# Interface replacements in a nanobody against a HigA family antidote protein

The target was a HigA family addiction module antidote protein from Chryseobacterium, or possibly one domain of it: MKPLVRAIKHNTHPGEILLNQIVKANNLTVDKAAKHLGITRPTLSNIVNGKSAITPIMAIRISKVFGGNPAFWIRLQSAFDLRKAEQEFEEEHIELNKFEYA

The starting binder was a nanobody (VHH) of 122 residues: QLQLVESGGGLVQAGGSLRLSCTASGFTSTMGWFRQGPGKEREFVASINRKGDSTYYADSVKGRFTISRDNAKNTLYLQMNSLKSEDTAVYYCATSFIDTVLADEPDWYAYWGKGTRVTVSS

This is the structural model for those sequences.
Amino acid sequence: MKPLVRAIKHNTHPGEILLNQIVKANNLTVDKAAKHLGITRPTLSNIVNGKSAITPIMAIRISKVFGGNPAFWIRLQSAFDLRKAEQEFEEEHIELNKFEYA
Amino acid sequence: QLQLVESGGGLVQAGGSLRLSCTASGFTSTMGWFRQGPGKEREFVASINRKGDSTYYADSVKGRFTISRDNAKNTLYLQMNSLKSEDTAVYYCATSFIDTVLADEPDWYAYWGKGTRVTVSS
Repeated sequence: MKPLVRAIKHNTHPGEILLNQIVKANNLTVDKAAKHLGITRPTLSNIVNGKSAITPIMAIRISKVFGGNPAFWIRLQSAFDLRKAEQEFEEEHIELNKFEYA
Repeated sequence: QLQLVESGGGLVQAGGSLRLSCTASGFTSTMGWFRQGPGKEREFVASINRKGDSTYYADSVKGRFTISRDNAKNTLYLQMNSLKSEDTAVYYCATSFIDTVLADEPDWYAYWGKGTRVTVSS
């Protein structure tokens, strides 16, 4: 069985899901959605364009304003961050040896 | 706000059948059924992708339960056959914005219904 993360093709930033499934789905501009969330437009713009993470406090804001489970956003961001870190680690060509326990 | 409403729960004799329904008020992608028995953690039952052509089941219900959906009615179903006392639980409908049936953990689901109770008597 493969975990959900692998089945999604992990390249999608959580901000894209927020933009498409929340902001646009409710016929909001980024500016109006930011006002609902109590943040600045540049702050939300950075998130939906993939430049900034959805933090746990942001996940709470999204859920209080638009409903849903904040744990969903936290899980999605963690999966994205891990996939990105794996790609960067492979590019650095660092050799590590498994620790041998006694 | 997206709303999910379950129905169809009730009291049923062991070996019997029930069909649960869940109506969504808006867009859904992968949908799932979870259940929580008395004093237990919520556990995965079954999931179905947006199109309705790919399904995934917990081992404990495989072969006895069938998940399906009717996207024209925005409704998710769970046909439960050969019910056992162990199936006694509150059954929850849930939806994700991500379209995959391998979502067998609660944290992958953004919205949840309030649940419908199923009691299986001996």

The site combined the target's N-terminal loop, a largely hydrophobic helical patch (Ile17, Gln21, Ile22, Phe72 and Trp73), the turn from Gly67 to Asn69, and the helix face carrying Arg75 and Leu76. The starting nanobody met it mainly through residues 97 to 111, in its third hypervariable loop. Numbering runs sequentially along each chain and follows no antibody scheme.

All structures and binding outcomes described here were computed, not measured. Each mutant was built on the working design, meaning the best one up to that point, and compared with it.

## 1. Positions 27, 96 and 98

The first mutant changed phenylalanine 27 to tyrosine, serine 96 to leucine and isoleucine 98 to valine, and was predicted to be a far worse binder than the starting design. Binder Phe27 had rested on target Gln21, Ser96 had grazed Phe72, and Ile98 had nestled among Ile8, Phe72 and Leu76. The mutant could not be placed reliably. Leucine may have crowded the base of the loop, or valine may have left a hydrophobic gap.

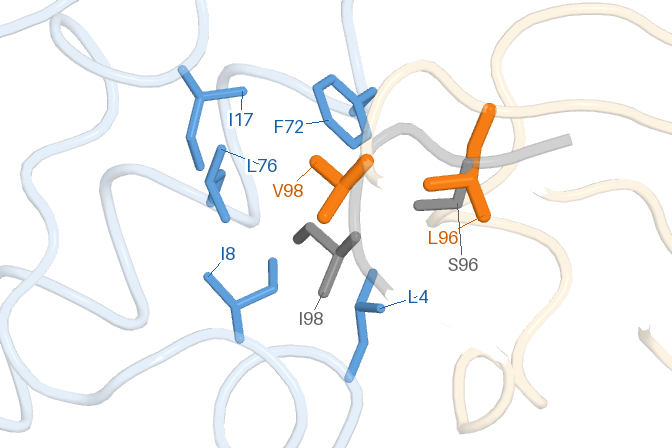
Isoleucine 98 to valine and serine 96 to leucine, with old side chains in gray, new ones in orange, and target residues including Ile8, Phe72 and Leu76 in blue. Here and below, any dashes link polar atoms that lie close in one sampled model; the discussion ignores those that don't recur across predictions.

## 2. Positions 97, 108 and 111

Changing phenylalanine 97 to tyrosine, tryptophan 108 to tyrosine and tyrosine 111 to glycine appeared highly detrimental to predicted binding. Binder Phe97 had sat against target Ile17, Gln21, Ile22, Phe72 and Trp73, and Trp108 against Leu4, Arg75 and Leu76. Binder Tyr111 had covered target Gly67 and Gly68 while hydrogen bonding to the Phe66 backbone. No dependable complex emerged, and the loss could not be assigned to any one aromatic residue.

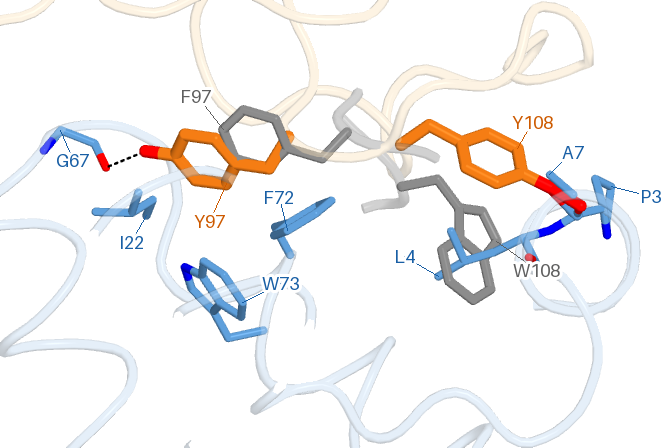
Phenylalanine 97 to tyrosine and tryptophan 108 to tyrosine, with target Leu4, Ile22, Phe72 and Trp73.

## 3. Positions 97, 103 and 108

For phenylalanine 97 to histidine, alanine 103 to glutamine and tryptophan 108 to glutamine, the model expected binding to fall steeply. Binder Ala103 and Trp108 had both leaned on target Leu4, while Phe97 had occupied the helical patch. Each replacement brought a more polar group to a mostly nonpolar surface, a plausible cost, although the mutant's position was too uncertain to confirm it.

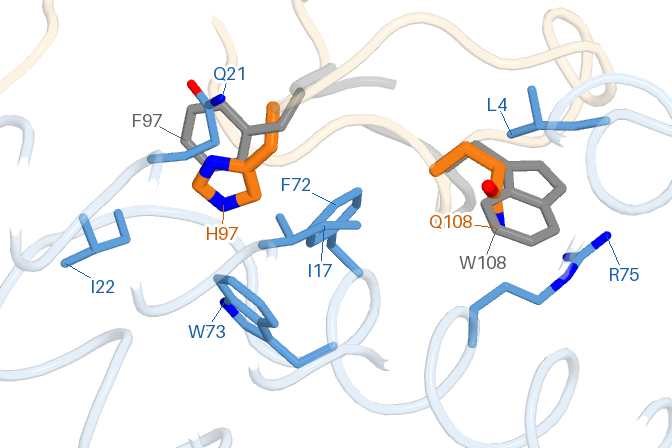
Phenylalanine 97 to histidine and tryptophan 108 to glutamine, overlaid on the earlier design's pose, with target Leu4, Ile17, Phe72 and Arg75.

## 4. Positions 105 and 109

With glutamate 105 to histidine and tyrosine 109 to lysine, the mutant greatly underperformed the working design in predicted binding. Binder Glu105 had formed a salt bridge with target Arg75, whereas Tyr109 had only brushed Asn69 and Phe72. The new contacts were unresolved. Removing an acid and adding a base may have made the loop a poorer electrostatic match for that arginine.

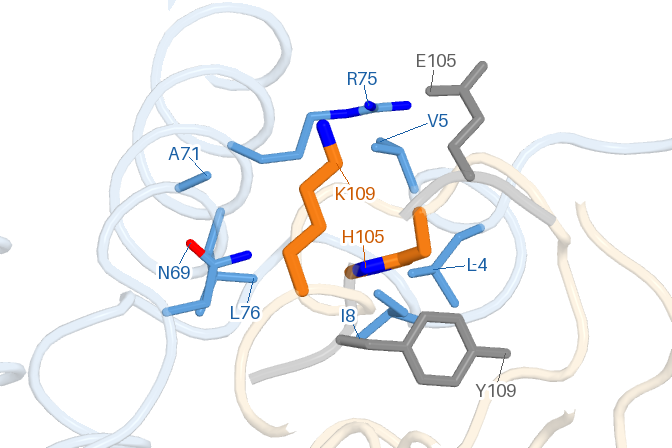
Glutamate 105 to histidine and tyrosine 109 to lysine, overlaid on the earlier design's pose, with target Asn69, Ala71 and Arg75.

## 5. Positions 97 and 111

According to the prediction, the mutant carrying phenylalanine 97 to isoleucine and tyrosine 111 to tryptophan bound worse than the working design. Isoleucine kept position 97 hydrophobic but lacked the flat ring that had met target Phe72 and Trp73. Tryptophan kept position 111 aromatic but lacked tyrosine's hydroxyl, the likely partner of the target's Phe66 backbone. Either could have mattered, and no trustworthy arrangement was available to distinguish them.

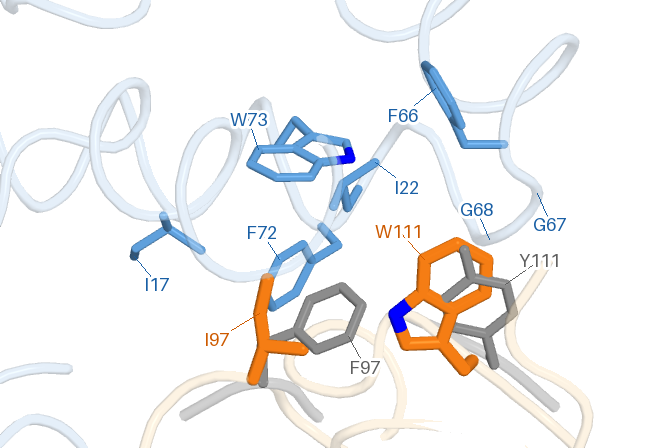
Phenylalanine 97 to isoleucine and tyrosine 111 to tryptophan, with target Phe66, Gly67, Phe72 and Trp73.

## 6. Positions 56, 98 and 111

Changing tyrosine 56 to lysine, isoleucine 98 to leucine and tyrosine 111 to serine appeared to impair modelled binding severely. Binder Tyr56 had made no lasting contact with the target, which made the other positions likelier causes. Leucine altered the branching beside target Phe72 and Leu76, and serine was probably too short to cover the glycine turn. How the mutant sat remained unclear.

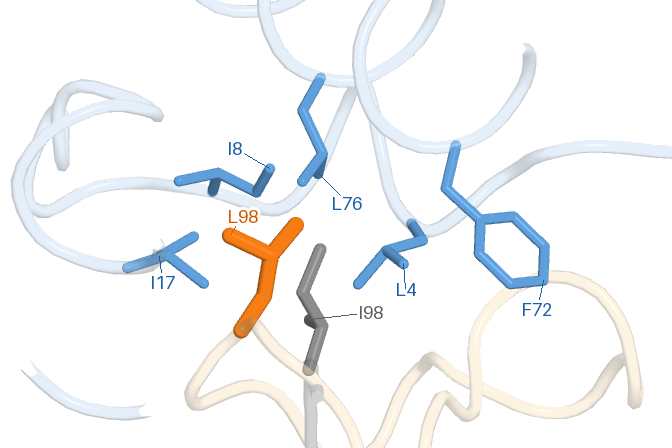
Isoleucine 98 to leucine, with target Ile8, Ile17, Phe72 and Leu76.

## 7. Positions 109 and 111

The mutant with tyrosine 109 to histidine and tyrosine 111 to arginine was predicted to be a much worse binder than the working design. It found no well-defined position on the target. Glycines leave their backbone exposed, so target Gly67 and Gly68 had offered a flat surface for the ring of binder Tyr111. A flexible, charged arginine may have suited it poorly, though the change at the lightly engaged position 109 could also have contributed.

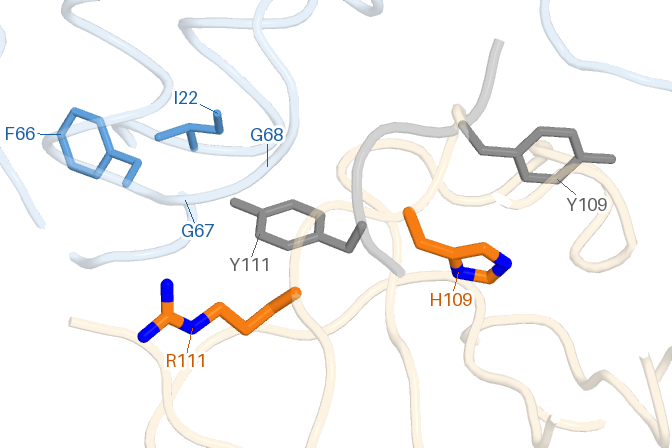
Tyrosine 111 to arginine and tyrosine 109 to histidine, with target Ile22, Phe66, Gly67 and Gly68.

## 8. Position 97

Phenylalanine 97 to valine, made alone, appeared strongly detrimental to predicted binding. The ring had spanned the target's helical patch from Ile17, Gln21 and Ile22 across to Phe72 and Trp73, and without it the nanobody no longer docked convincingly. Because valine is also nonpolar, this suggested that the patch needed size or aromatic shape in addition to hydrophobicity.

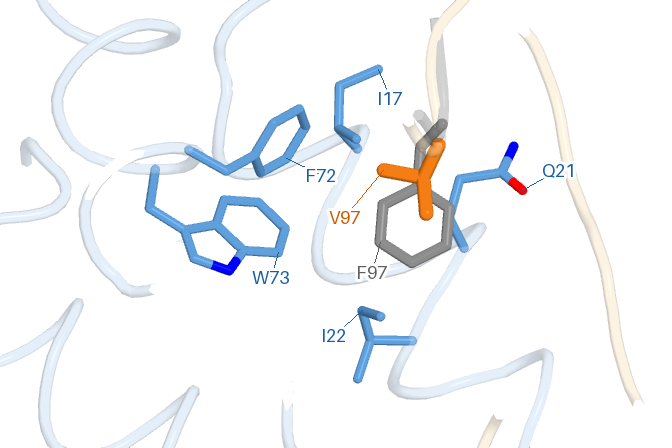
Phenylalanine 97 to valine, with target Ile17, Gln21, Ile22, Phe72 and Trp73.

## 9. Position 108

For tryptophan 108 to alanine, the model expected binding to rise. Binder Trp108 had pressed against target Leu4, Arg75 and Leu76, whereas alanine only skimmed Phe72 and Arg75. Next door, binder Tyr109 gained a backbone hydrogen bond to target Asn69. Removing the bulky indole may have let the main chain settle against the target's turn, outweighing the lost packing. This mutant replaced the starting sequence as the working design.

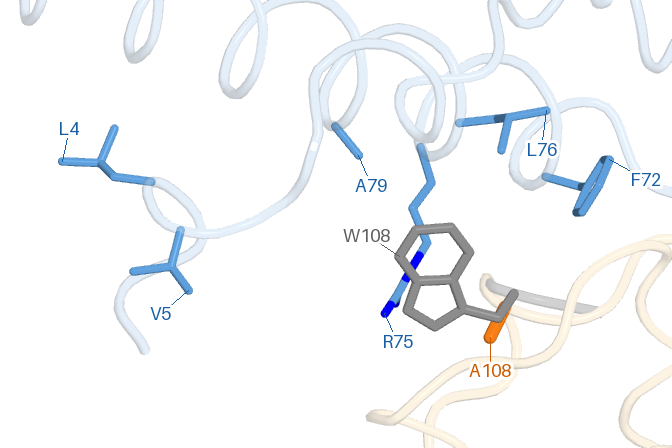
Tryptophan 108 to alanine, with target Leu4, Phe72, Arg75 and Leu76.

## 10. Positions 109 and 111

With tyrosine 109 to isoleucine and tyrosine 111 to asparagine, predicted binding fell far short of the working design's. Binder Tyr109 had held the new backbone bond to target Asn69. Binder Tyr111 had lain against target Ile22, Gly67 and Gly68 and bonded to the backbone of Phe66 and Gly67. The mutant's geometry was uncertain, but asparagine probably lacked that reach, and the branched isoleucine may have disturbed the main chain.

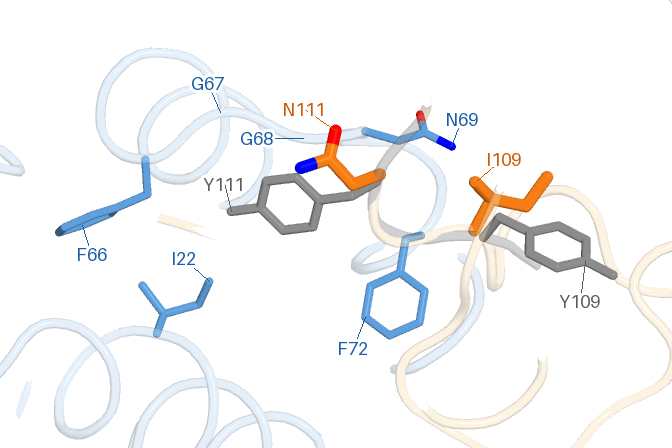
Tyrosine 111 to asparagine and tyrosine 109 to isoleucine, overlaid on the earlier design's pose, with target Ile22, Phe66, Gly67 and Asn69.

## 11. Positions 107 and 111

According to the prediction, the mutant with aspartate 107 to tyrosine and tyrosine 111 to histidine bound far worse than the working design. Binder Asp107 had sat against target Ala71, where a large ring may not have fitted. Histidine retained a ring at 111, but perhaps one too short to reach the target's Phe66 and Gly67 backbone. Neither idea could be checked without a credible complex.

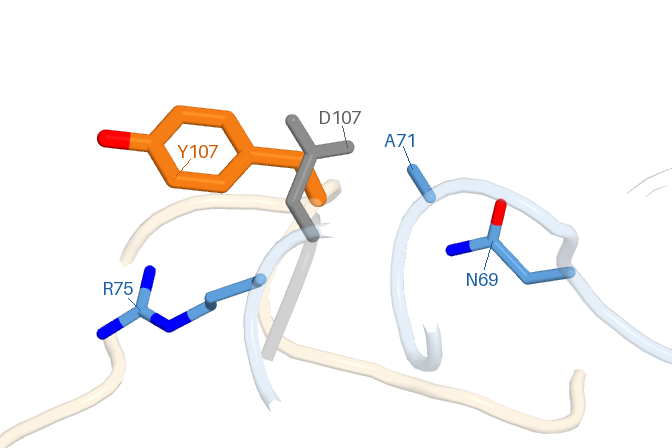
Aspartate 107 to tyrosine, overlaid on the earlier design's pose, with target Asn69, Ala71 and Arg75.

## 12. Positions 97 and 108

Changing phenylalanine 97 to leucine and alanine 108 to glutamate appeared to weaken computed binding greatly. Binder Phe97 had contacted target Ile17, Gln21 and Phe72, and Ala108 had lightly touched Phe72 and Arg75. Glutamate might in principle have paired with that arginine, but no reliable binding mode was found. The result was consistent with a need for the ring at 97, without clearing the glutamate of blame.

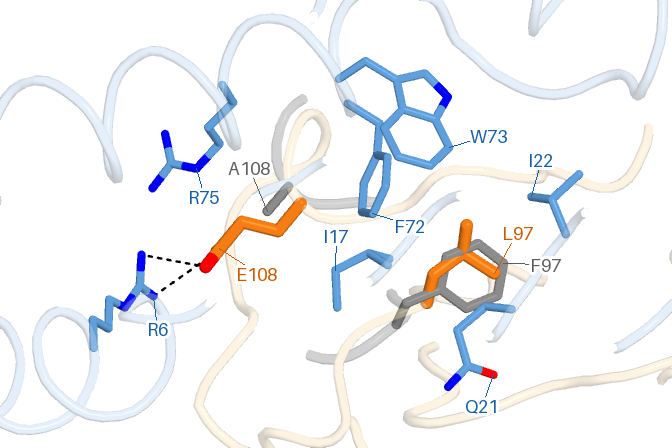
Phenylalanine 97 to leucine and alanine 108 to glutamate, with target Ile17, Gln21, Phe72 and Arg75.

## 13. Positions 100 and 102

The mutant with threonine 100 to leucine and leucine 102 to glutamine was predicted to be a better binder than the working design. Beforehand, binder Thr100 had grazed target Arg75 and Leu102 had rested on it. Afterwards both positions lay lightly along the target's N-terminal loop, Leu100 by Arg6 and Ala7, and Gln102 by Lys2 and Pro3.

These faint contacts hardly explained the gain. However, binder Phe97 recovered its contact with target Trp73, so the loop as a whole may have seated better. Both replacements were carried forward.

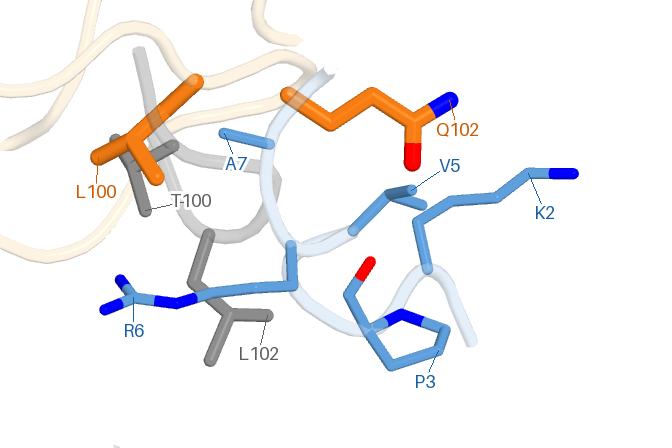
Threonine 100 to leucine and leucine 102 to glutamine, with the old binder overlaid on the new pose beside target Lys2, Pro3, Arg6 and Ala7.

## 14. Position 104

Aspartate 104 to glutamate appeared essentially inconsequential for predicted binding. Binder Asp104 had scarcely reached target Lys2, while the longer glutamate lay against it and formed a salt bridge. Meanwhile, the bridge between binder Glu105 and target Arg75 disappeared, so the gain and loss may have cancelled. The working design kept Asp104.

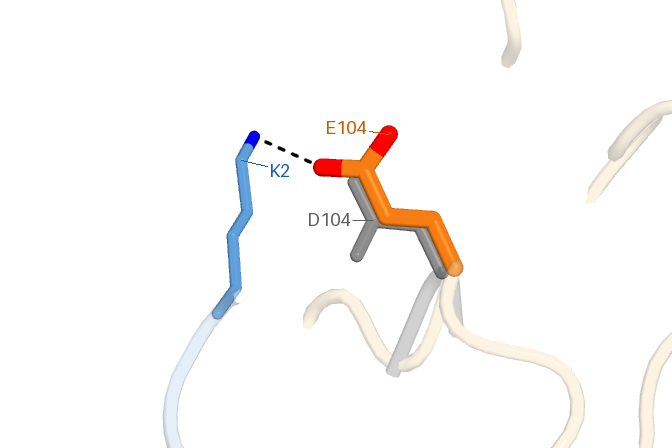
Aspartate 104 to glutamate, with target Lys2.

## 15. Positions 101, 104 and 108

For valine 101 to glutamate, aspartate 104 to tyrosine and alanine 108 to tryptophan, the model expected binding to rise. Binder Val101 had leaned on target Val5, whereas glutamate only brushed Val5, Arg6 and Ala7. Binder Tyr104 made fuller contact than aspartate with target Lys2, whose long aliphatic stem can suit a ring. The restored Trp108 covered target Arg75, Leu76 and Ala79, while binder Tyr111 lost touch with Ile22.

The added packing may have outweighed the losses, though no replacement was isolated. Since removing Trp108 had helped in mutant 9, its value possibly depended on the surrounding loop. This mutant became the working design.

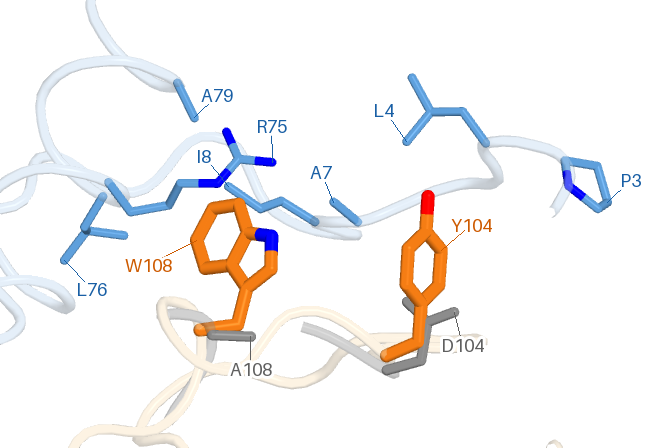
Alanine 108 to tryptophan and aspartate 104 to tyrosine, with target Pro3, Leu4, Arg75, Leu76 and Ala79.

## 16. Positions 96 and 100

With serine 96 to isoleucine and leucine 100 to tyrosine, the mutant's modelled binding underperformed the working design's by a wide margin. Binder Ser96 had just touched target Phe72, and Leu100 had by now settled against Ala7. Both replacements added bulk, and the mutant had no secure placement. As in mutant 1, crowding at 96, directly beside binder Phe97, was a possible but unproven cause.

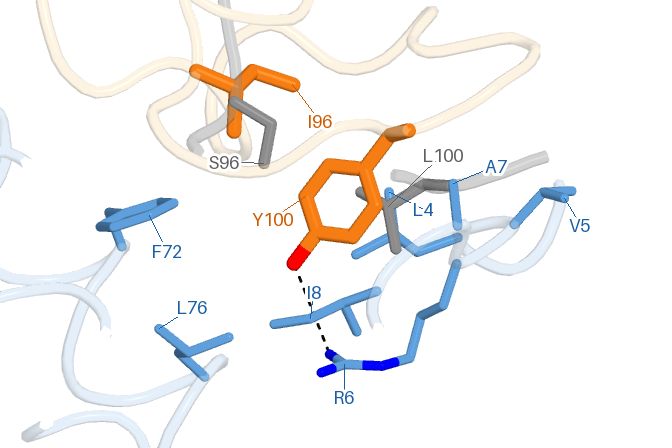
Leucine 100 to tyrosine and serine 96 to isoleucine, with target Arg6, Ala7, Ile8 and Phe72.

## 17. Positions 101, 104 and 111

According to the prediction, the mutant with glutamate 101 to isoleucine, tyrosine 104 to valine and tyrosine 111 to serine bound much worse than the working design. Binder Glu101 had been marginal at the interface, but Tyr104 had lain against target Lys2, and Tyr111 had both covered and hydrogen bonded to the turn after Phe66. Losing one or both rings was the likelier explanation, although the new contacts could not be established.

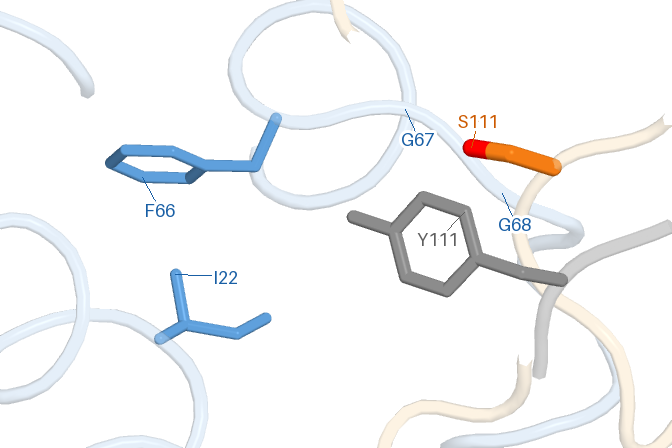
Tyrosine 111 to serine, with target Ile22, Phe66, Gly67 and Gly68.

## The final design

The best design overall was mutant 15: QLQLVESGGGLVQAGGSLRLSCTASGFTSTMGWFRQGPGKEREFVASINRKGDSTYYADSVKGRFTISRDNAKNTLYLQMNSLKSEDTAVYYCATSFIDLEQAYEPDWYAYWGKGTRVTVSS

It differed from the start by threonine 100 to leucine, valine 101 to glutamate, leucine 102 to glutamine and aspartate 104 to tyrosine, with position 108 back at tryptophan. It was predicted to bind far better than the starting nanobody, and its interface was modelled with moderate confidence.

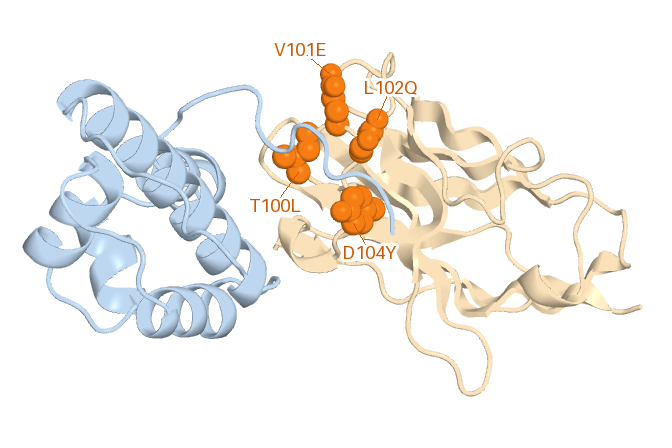
The whole final complex, with the target in pale blue, the binder in pale orange, and side chains that differ from the start as orange spheres.

## What the predictions favored

The predictions favored phenylalanine at binder position 97, set against target Ile17, Gln21, Phe72 and Trp73, with the hydrophobic Ile98 alongside on Ile17 and Leu76. They also favored tyrosine at 111, with its ring over target Gly67 and Gly68 and hydrogen bonds to the Phe66 and Gly67 backbone. Every mutant that altered 97 or 111 fared worse, although only 97 was tested alone.

Between those anchors, the best design used the backbone of binder Tyr109 and Ala110 to bond to target Asn69. It paired an acid at 105 with target Arg75 and kept a compact aspartate at 107 against Ala71. The room for improvement lay toward the target's N-terminal loop, where binder Leu100, Gln102 and Tyr104 finished against Ala7, Val5 and Lys2 respectively, and at position 108, which accepted alanine or tryptophan in different settings.

The clearest thing to avoid was a small aliphatic residue at 97. On the weaker evidence of combined replacements, the predictions also disfavored the other residues tried at 97, any loss of Ile98, Tyr109 or Tyr111, added bulk at 96, and removal of the acids at 105 and 107.